How does a small protein grip a surface that mixes greasy side chains with hydroxyls, charges and exposed backbone? It has to cover the nonpolar parts without leaving polar groups buried and unpaired. That is the problem on this face of D-aminoacyl-tRNA deacylase from Azobacteroides pseudotrichonymphae genomovar. CFP2, where a helix lies beside strands and loops. Every structure and every verdict on binding here comes from computation, and none from experiment.

The target sequence is: MRVVIQRVLKASVTINHQLKSSIGQGLLIFLGIEENDKQEDIDFLVKKIVNLRIFNDNKGAMNRSLLDIEGELLCVSQFTLFASTKKGNRPSYIRASKSEKAIPLYEKFCATISSAMSKIIQTGTFKTNMKIKLINDGPVTICIDSKNRE

The starting binder, 91 residues long, is: GLSPRRRRAVVRLARRYFERAVREARAEIAREKGVSPDDPGARLSRAERVVAGNLALFALERLAEPILDDEDFVEFYRLALREIERLLAER

The two are predicted to dock like this:
Amino acid sequence: MRVVIQRVLKASVTINHQLKSSIGQGLLIFLGIEENDKQEDIDFLVKKIVNLRIFNDNKGAMNRSLLDIEGELLCVSQFTLFASTKKGNRPSYIRASKSEKAIPLYEKFCATISSAMSKIIQTGTFKTNMKIKLINDGPVTICIDSKNRE
Amino acid sequence: GLSPRRRRAVVRLARRYFERAVREARAEIAREKGVSPDDPGARLSRAERVVAGNLALFALERLAEPILDDEDFVEFYRLALREIERLLAER
Repeated sequence: MRVVIQRVLKASVTINHQLKSSIGQGLLIFLGIEENDKQEDIDFLVKKIVNLRIFNDNKGAMNRSLLDIEGELLCVSQFTLFASTKKGNRPSYIRASKSEKAIPLYEKFCATISSAMSKIIQTGTFKTNMKIKLINDGPVTICIDSKNRE
Repeated sequence: GLSPRRRRAVVRLARRYFERAVREARAEIAREKGVSPDDPGARLSRAERVVAGNLALFALERLAEPILDDEDFVEFYRLALREIERLLAER
């Protein structure tokens, strides 16, 4: 399971010019799900996401977590995080889980974060064309793969 | 956009879905503890109620997305979210 984490001043999802979801200070999460992902992958990533010390303290050092600042979270499903570009310039997404298996795992991921934050999670919508707007604060962008922990 | 009648229907639907999600979560806790769903020991924590709200919202999205156009769907979602947040504030 893969995430791209961006620290934001704000982020939003718009569907056909209609603002669906928005957050202030917090994290924008792009979530990629592959076929063999399980609750163990969710638990690992969620624990990292809510506890990473990537927000500034009063001295300007990154010593505070999403939980510490009581920040918001916007989660967007992104199968293209499993793009393979090894052969030619047309990406392959064969590693990405199909929607039927991805949707339940995505919902479990959001529920696990919701439990950890005691907040409703703001989300994109499956099967829609979305416009994602954000102000990356820093910038700070972190990529984590639950099956290749670095 | 949604008519006033449809907006009221969305609010009622969101409440029904949230109440069902809470009852299902409480029933699961009751089964795990071997008590009645009405027992104080089956009461949801604040975090468990919030998760029930999130699950209700996902179920509402699955219901509405294939039926509504994008404009009506976004209004539906925002109304549903607002009602669930209000219900969470009530405890």

The binder's second helix runs along the target's helix from Tyr106 to Ser114, while its third reaches the target's Ile15 to Lys20 and Ile120. Each mutant is built from, and compared with, the best design so far, which we call the reference.

Do Arg62 to Tyr in the second helix and Glu71 to Leu in the third make a better or a worse binder?

Prediction: A worse binder. Arg62 forms a salt bridge with the target's Glu107, whereas tyrosine rests against the target's Ile103. Position 71 touches the target's Gln18 either way, so the lost charge pair is the likelier cause.

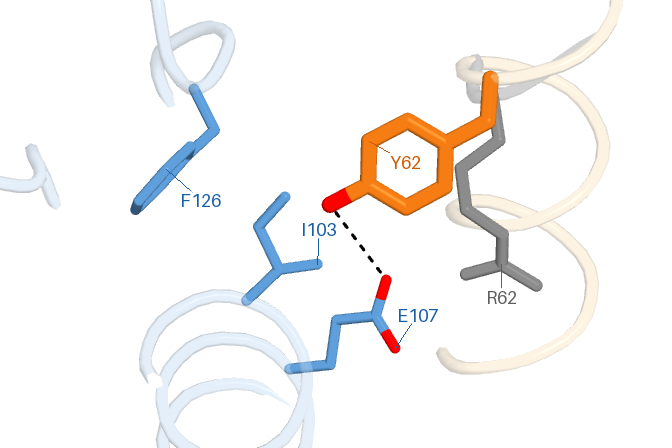
Arg62 to Tyr near the target's Ile103, Glu107 and Phe126, with the old side chain gray, the new one orange and target residues blue. These views use one predicted model apiece and draw its polar contacts as dashes; the text counts only contacts that most of the models share.

Do Asn54 to Leu and Phe73 to Leu improve the fit to the target?

Prediction: No, binding worsens sharply, and the model cannot place the binder reliably. In the reference, Asn54 hydrogen bonds to the target's Ser114 and Phe73 lies against its Thr125. A leucine side chain cannot make that hydrogen bond, though this pair alone cannot assign blame.

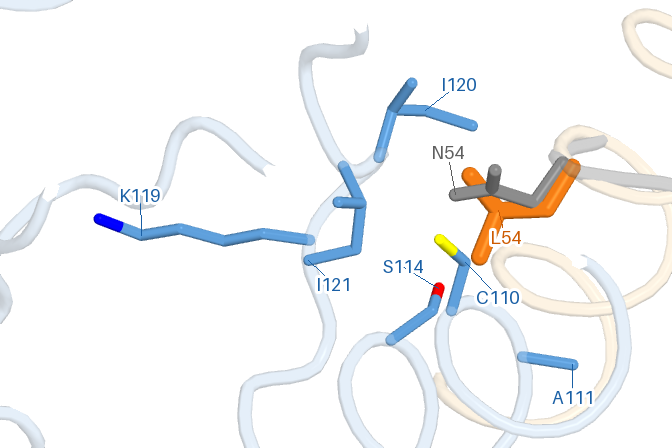
Asn54 to Leu, overlaid on the earlier pose, near the target's Ser114, Ile120 and Ile121.

How does affinity respond to Arg62 to Glu, Asp70 to Phe and Leu81 to Glu?

Prediction: Affinity falls steeply, with no trustworthy pose. Judging from the reference, Glu62 would face the like charge of the target's Glu107, and Glu81 would bring a charge against its greasy Ile120. Phe70 adds bulk where aspartate meets the target's Ile15 and Asn16. Any of these could contribute.

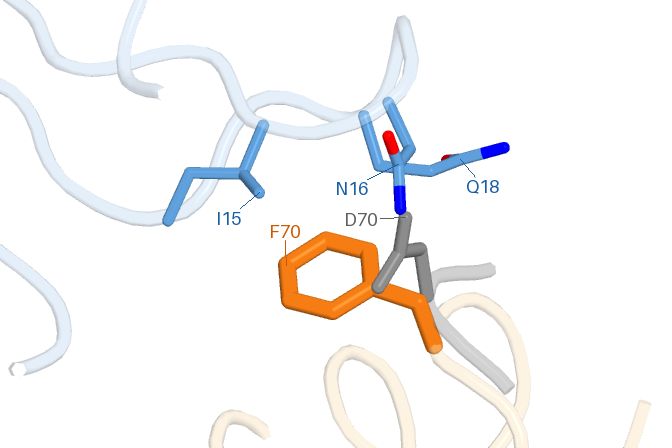
Asp70 to Phe beside the target's Ile15, Asn16 and Gln18.

Is it true that Gly53 to Lys and Asn54 to Phe, neighbours in the second helix, would impair recognition?

Prediction: True, recognition suffers. Glycine grazes the target's Ile120, and lysine finds no stable partner. Phe54 spreads over the target's Cys110, Ala111, Ile120, Ile121 and Thr123, but gives up the hydrogen bond to Ser114. Broader packing apparently fails to pay for the lost bond, the added lysine, or both.

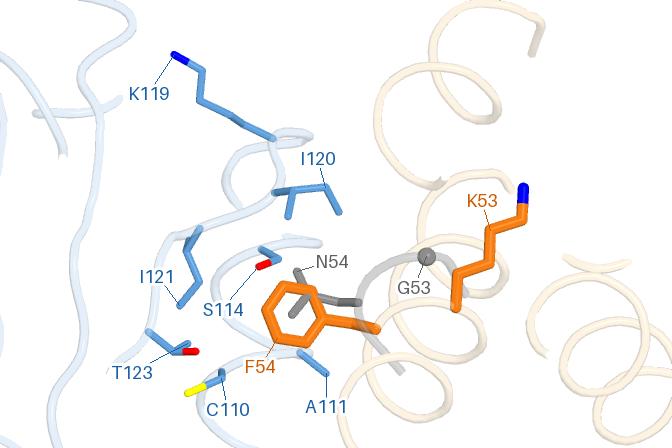
Asn54 to Phe and Gly53 to Lys, with the target's Cys110, Ser114 and Ile120.

What do Leu57 to Met, Phe58 to Leu and Glu61 to Arg do to complex formation?

Prediction: The complex is strongly disfavoured, and its geometry is uncertain. In the reference, Leu57 only brushes the target's Ile120, but Phe58 covers its Tyr106, Glu107 and Cys110, and Glu61 pairs with its Lys20. Shrinking the ring and setting arginine near a lysine are both plausible costs.

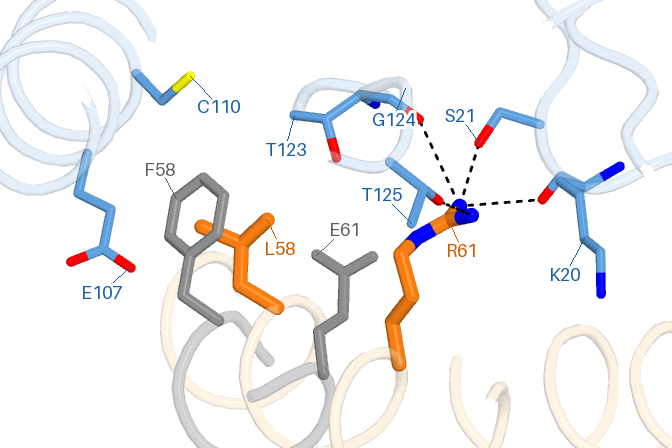
Glu61 to Arg and Phe58 to Leu, with the target's Lys20, Glu107, Cys110 and Thr125.

What would you expect from Val50 to Tyr, Glu61 to Tyr and Tyr77 to Trp?

Prediction: Roughly unchanged binding. Tyr50 keeps valine's contacts with the target's Ser118 and Lys119, reaches Ile120, and adds a backbone hydrogen bond to Ser114. Tyr61 gives up the salt bridge to the target's Lys20 but still bonds to Thr125 and gains Phe126, while Trp77 stays on Lys20. The binder's Glu71, Phe73 and Leu81 lose their contacts, so gains and losses may cancel.

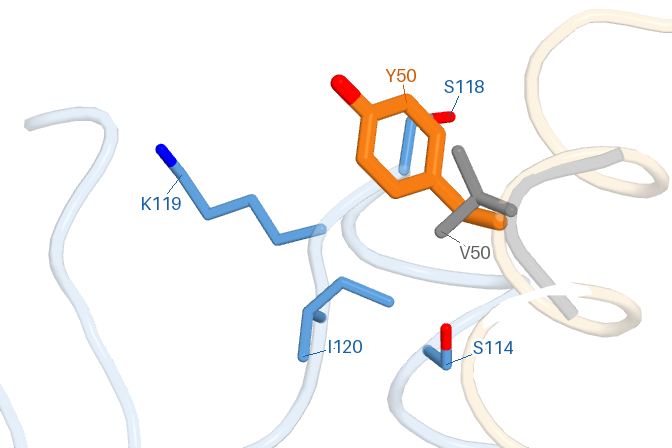
Val50 to Tyr beside the target's Ser114, Ser118, Lys119 and Ile120.

Would you call the binder better or worse after Leu55 to Pro, Phe73 to Leu and Tyr77 to Glu?

Prediction: Neither; it stays comparable. Position 55 still skims the target's Ala111, although proline usually strains a helix. Leu73 lets go of the target's Thr125, while Glu77 bonds to that threonine and stays against Lys20, perhaps offsetting the loss of the binder's Glu61 salt bridge. Since Leu73 is tolerated here, suspicion for the earlier double leucine mutant shifts toward position 54.

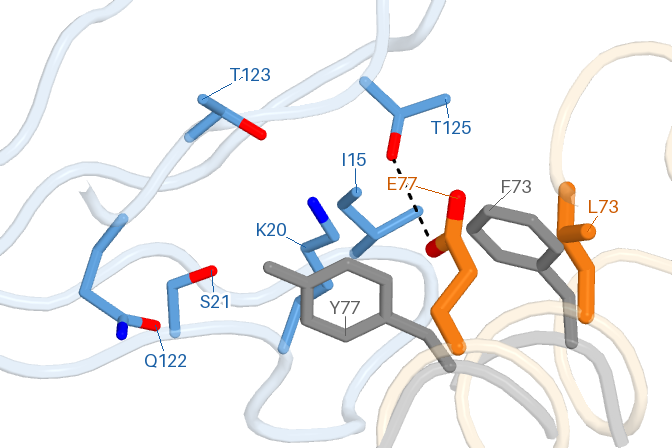
Tyr77 to Glu and Phe73 to Leu, with the target's Lys20 and Thr125.

Is the interface more complementary with Asn54 to Asp, Phe73 to Tyr and Leu81 to Gln?

Prediction: No, binding worsens. Asp54 keeps the hydrogen bond to the target's Ser114, and Tyr73 adds one to its Thr125. Gln81, however, hardly reaches the target's Ile120, where leucine sits snugly. Weaker nonpolar packing, or the cost of partly burying aspartate's charge, may outweigh the new bond.

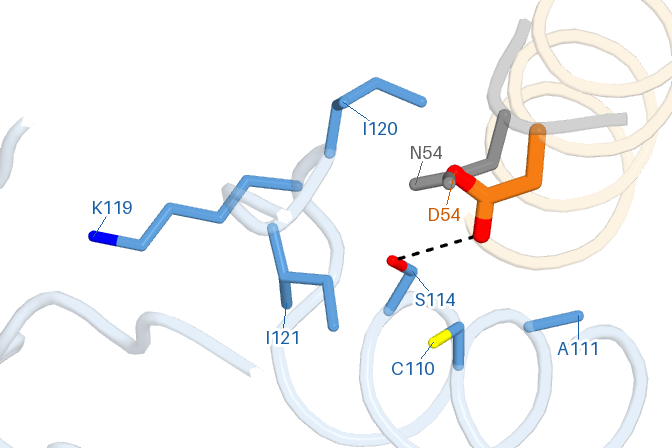
Asn54 to Asp near the target's Ala111 and Ser114.

Which way does affinity move with Ser45 to Asn, Asn54 to Gln and Glu85 to Arg?

Prediction: Affinity rises, and this mutant becomes the reference, carrying all three substitutions forward. One methylene longer than asparagine, Gln54 keeps the bond to the target's Ser114, leans on Ile120 and also bonds to the backbone of Ile121. Loop position 45 has no lasting contact before or after, and Arg85 only just reaches the target's Ile120 and Gln122. Glutamine is the likeliest source of the gain, though it is not tested alone.

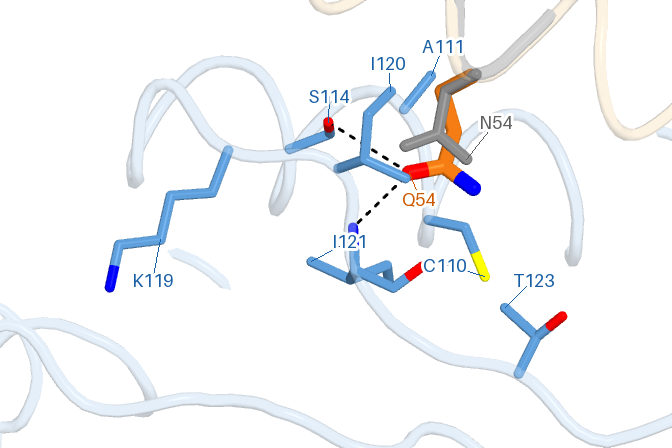
Asn54 to Gln among the target's Ser114, Ile120 and Ile121.

True or false: would Val74 to Trp and Arg85 to Val, both in the third helix, impair recognition?

Prediction: True, recognition is impaired. Trp74 adds the target's Ile15 to valine's contacts with Gln18 and Lys20, and position 85 stays marginal. Meanwhile the binder's Phe73 leaves the target's Thr125 and its Leu81 leaves Ile120, suggesting that the bulky ring shifts the helix.

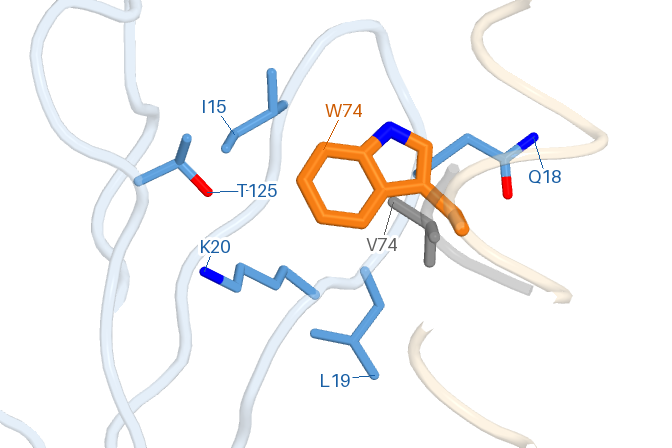
Val74 to Trp beside the target's Ile15, Gln18 and Lys20.

How does the complex fare with Phe58 to His, Glu61 to Ile and Glu71 to Tyr?

Prediction: It is heavily disfavoured, and the binder settles in a different pose. His58 leaves the target's helix for its Glu72 and Gln122. Ile61 meets the target's Ser22 and Ile23 in place of Lys20, and Tyr71 loses Gln18. Removing the nonpolar ring and the charge pair together may leave too little to fix the original orientation.

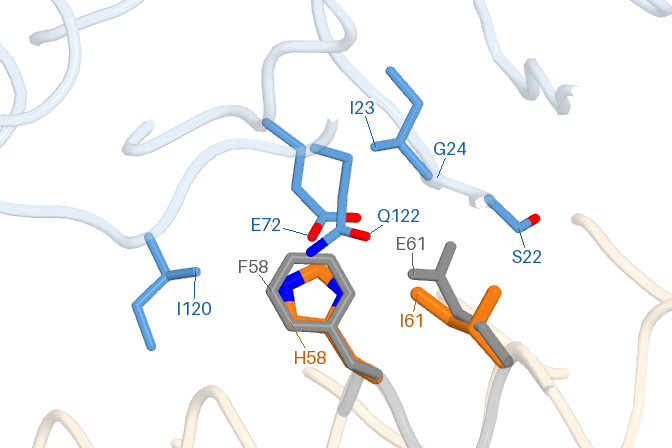
Phe58 to His and Glu61 to Ile, with the old binder overlaid on the new pose near the target's Ser22, Ile23, Glu72 and Gln122.

What should we expect from Leu55 to Gln and Phe58 to Leu?

Prediction: Weaker binding, most likely. Position 55 grazes the target's Ala111 as before. Phe58 spans the target's Tyr106, Glu107, Cys110 and Thr123, but leucine retains only Glu107. This patch seems to need the breadth of the ring as well as its greasiness.

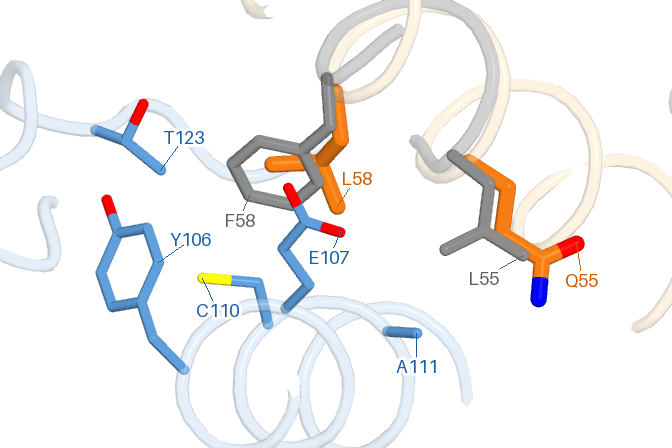
Phe58 to Leu and Leu55 to Gln, with the target's Tyr106, Glu107, Cys110, Ala111 and Thr123.

Is the binder better or worse for Gln54 to Phe, Glu61 to Pro and Tyr77 to Asp?

Prediction: Much worse, with no dependable docking arrangement. Phenylalanine cannot supply glutamine's bonds to the target's Ser114 and Ile121. Proline removes the salt bridge to its Lys20 and may distort the second helix, while aspartate offers that lysine less packing surface than tyrosine does. Their shares cannot be separated.

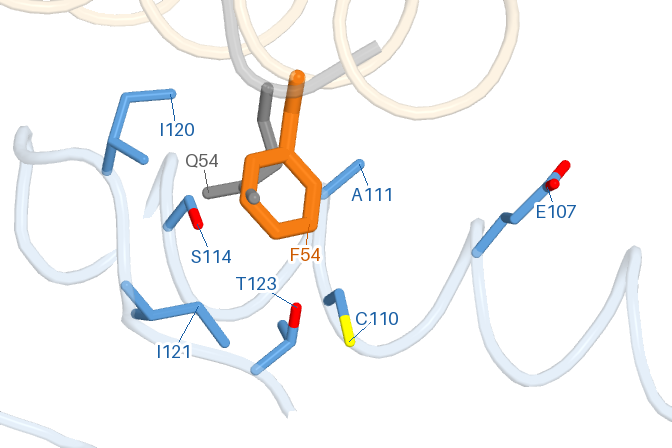
Gln54 to Phe near the target's Ser114, Ile120 and Ile121.

Do Arg46 to Phe and Val51 to Ala, early in the second helix, improve complementarity?

Prediction: Yes, binding improves, and both substitutions enter the new reference. Phe46 rests on the target's Ser118, which arginine scarcely touches. Position 51 moves from the target's Ser115 to Ala111, and the binder's Ala47 now sits against Ser115 with a backbone hydrogen bond. Gln54 also gains the target's Cys110, although Phe73 loses Thr125. The smaller alanine may let the helices draw closer, but either substitution could be responsible.

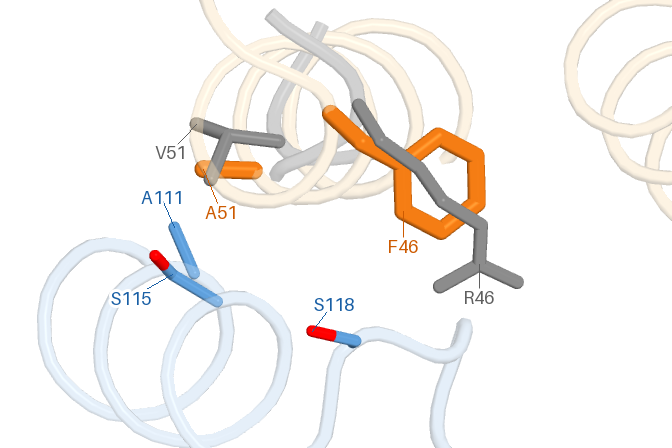
Val51 to Ala and Arg46 to Phe, with the target's Ala111, Ser115 and Ser118.

What happens to affinity with Ala51 to Tyr and Leu88 to Trp?

Prediction: Affinity falls. Tyr51 touches the target's Thr112 and Ser115 as well as Ala111, but the binder's Ala47 loses its packing on Ser115, as though the ring props the helices apart. In the third helix, Trp88 trades leucine's contact with the target's Ile120 for Lys119, which may also cost something.

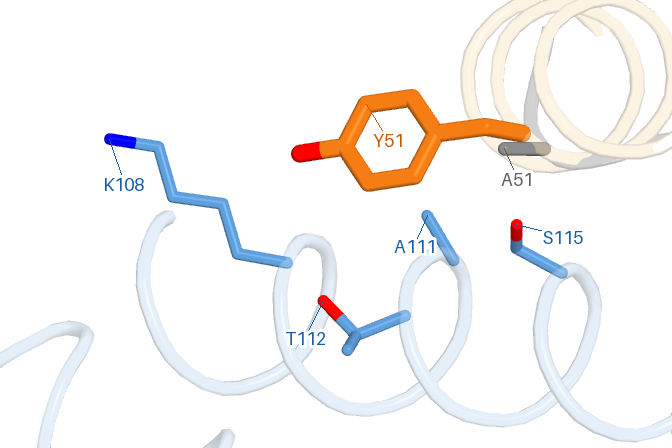
Ala51 to Tyr beside the target's Ala111, Thr112 and Ser115.

The best design overall therefore carries Ser45 to Asn, Arg46 to Phe, Val51 to Ala, Asn54 to Gln and Glu85 to Arg. It is predicted to bind far better than the starting binder, and its interface is modelled with confidence.

Its sequence is: GLSPRRRRAVVRLARRYFERAVREARAEIAREKGVSPDDPGARLNFAERVAAGQLALFALERLAEPILDDEDFVEFYRLALREIRRLLAER

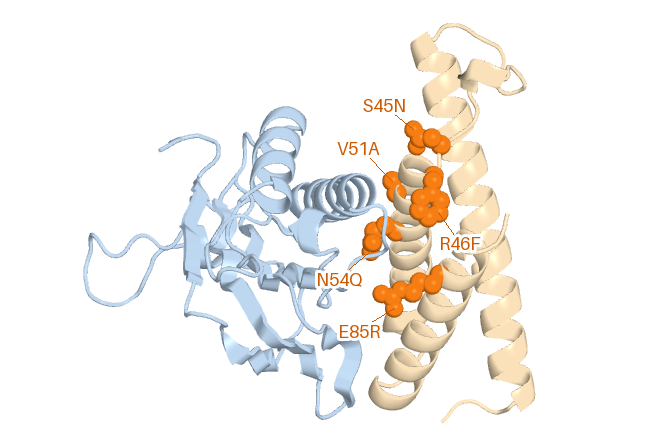
The whole final complex, with the target pale blue, the binder pale orange and the side chains that differ from the start as orange spheres.

So what does this target want, bearing in mind that the substitutions always come in groups? The predictions favour a neutral amide at binder position 54, long enough to bond with both the target's Ser114 and its Ile121 backbone, and a broad nonpolar ring at 58 over the target's Tyr106, Glu107 and Cys110. They favour a small residue at 51, together with phenylalanine at 46 on the target's Ser118.

They also favour Arg62 opposite the target's Glu107, and leucines at 81 and 88 against its Ile120. Glu61 suits the target's Lys20, though that salt bridge can be spared when other contacts appear. Positions 50, 73 and 77 allow some variation. The choices to avoid are facing like charges, nonpolar or acidic residues at 54, a smaller side chain at 58, polar residues at 81, and large rings at 51 or 74, which gain contacts of their own while their neighbours lose theirs.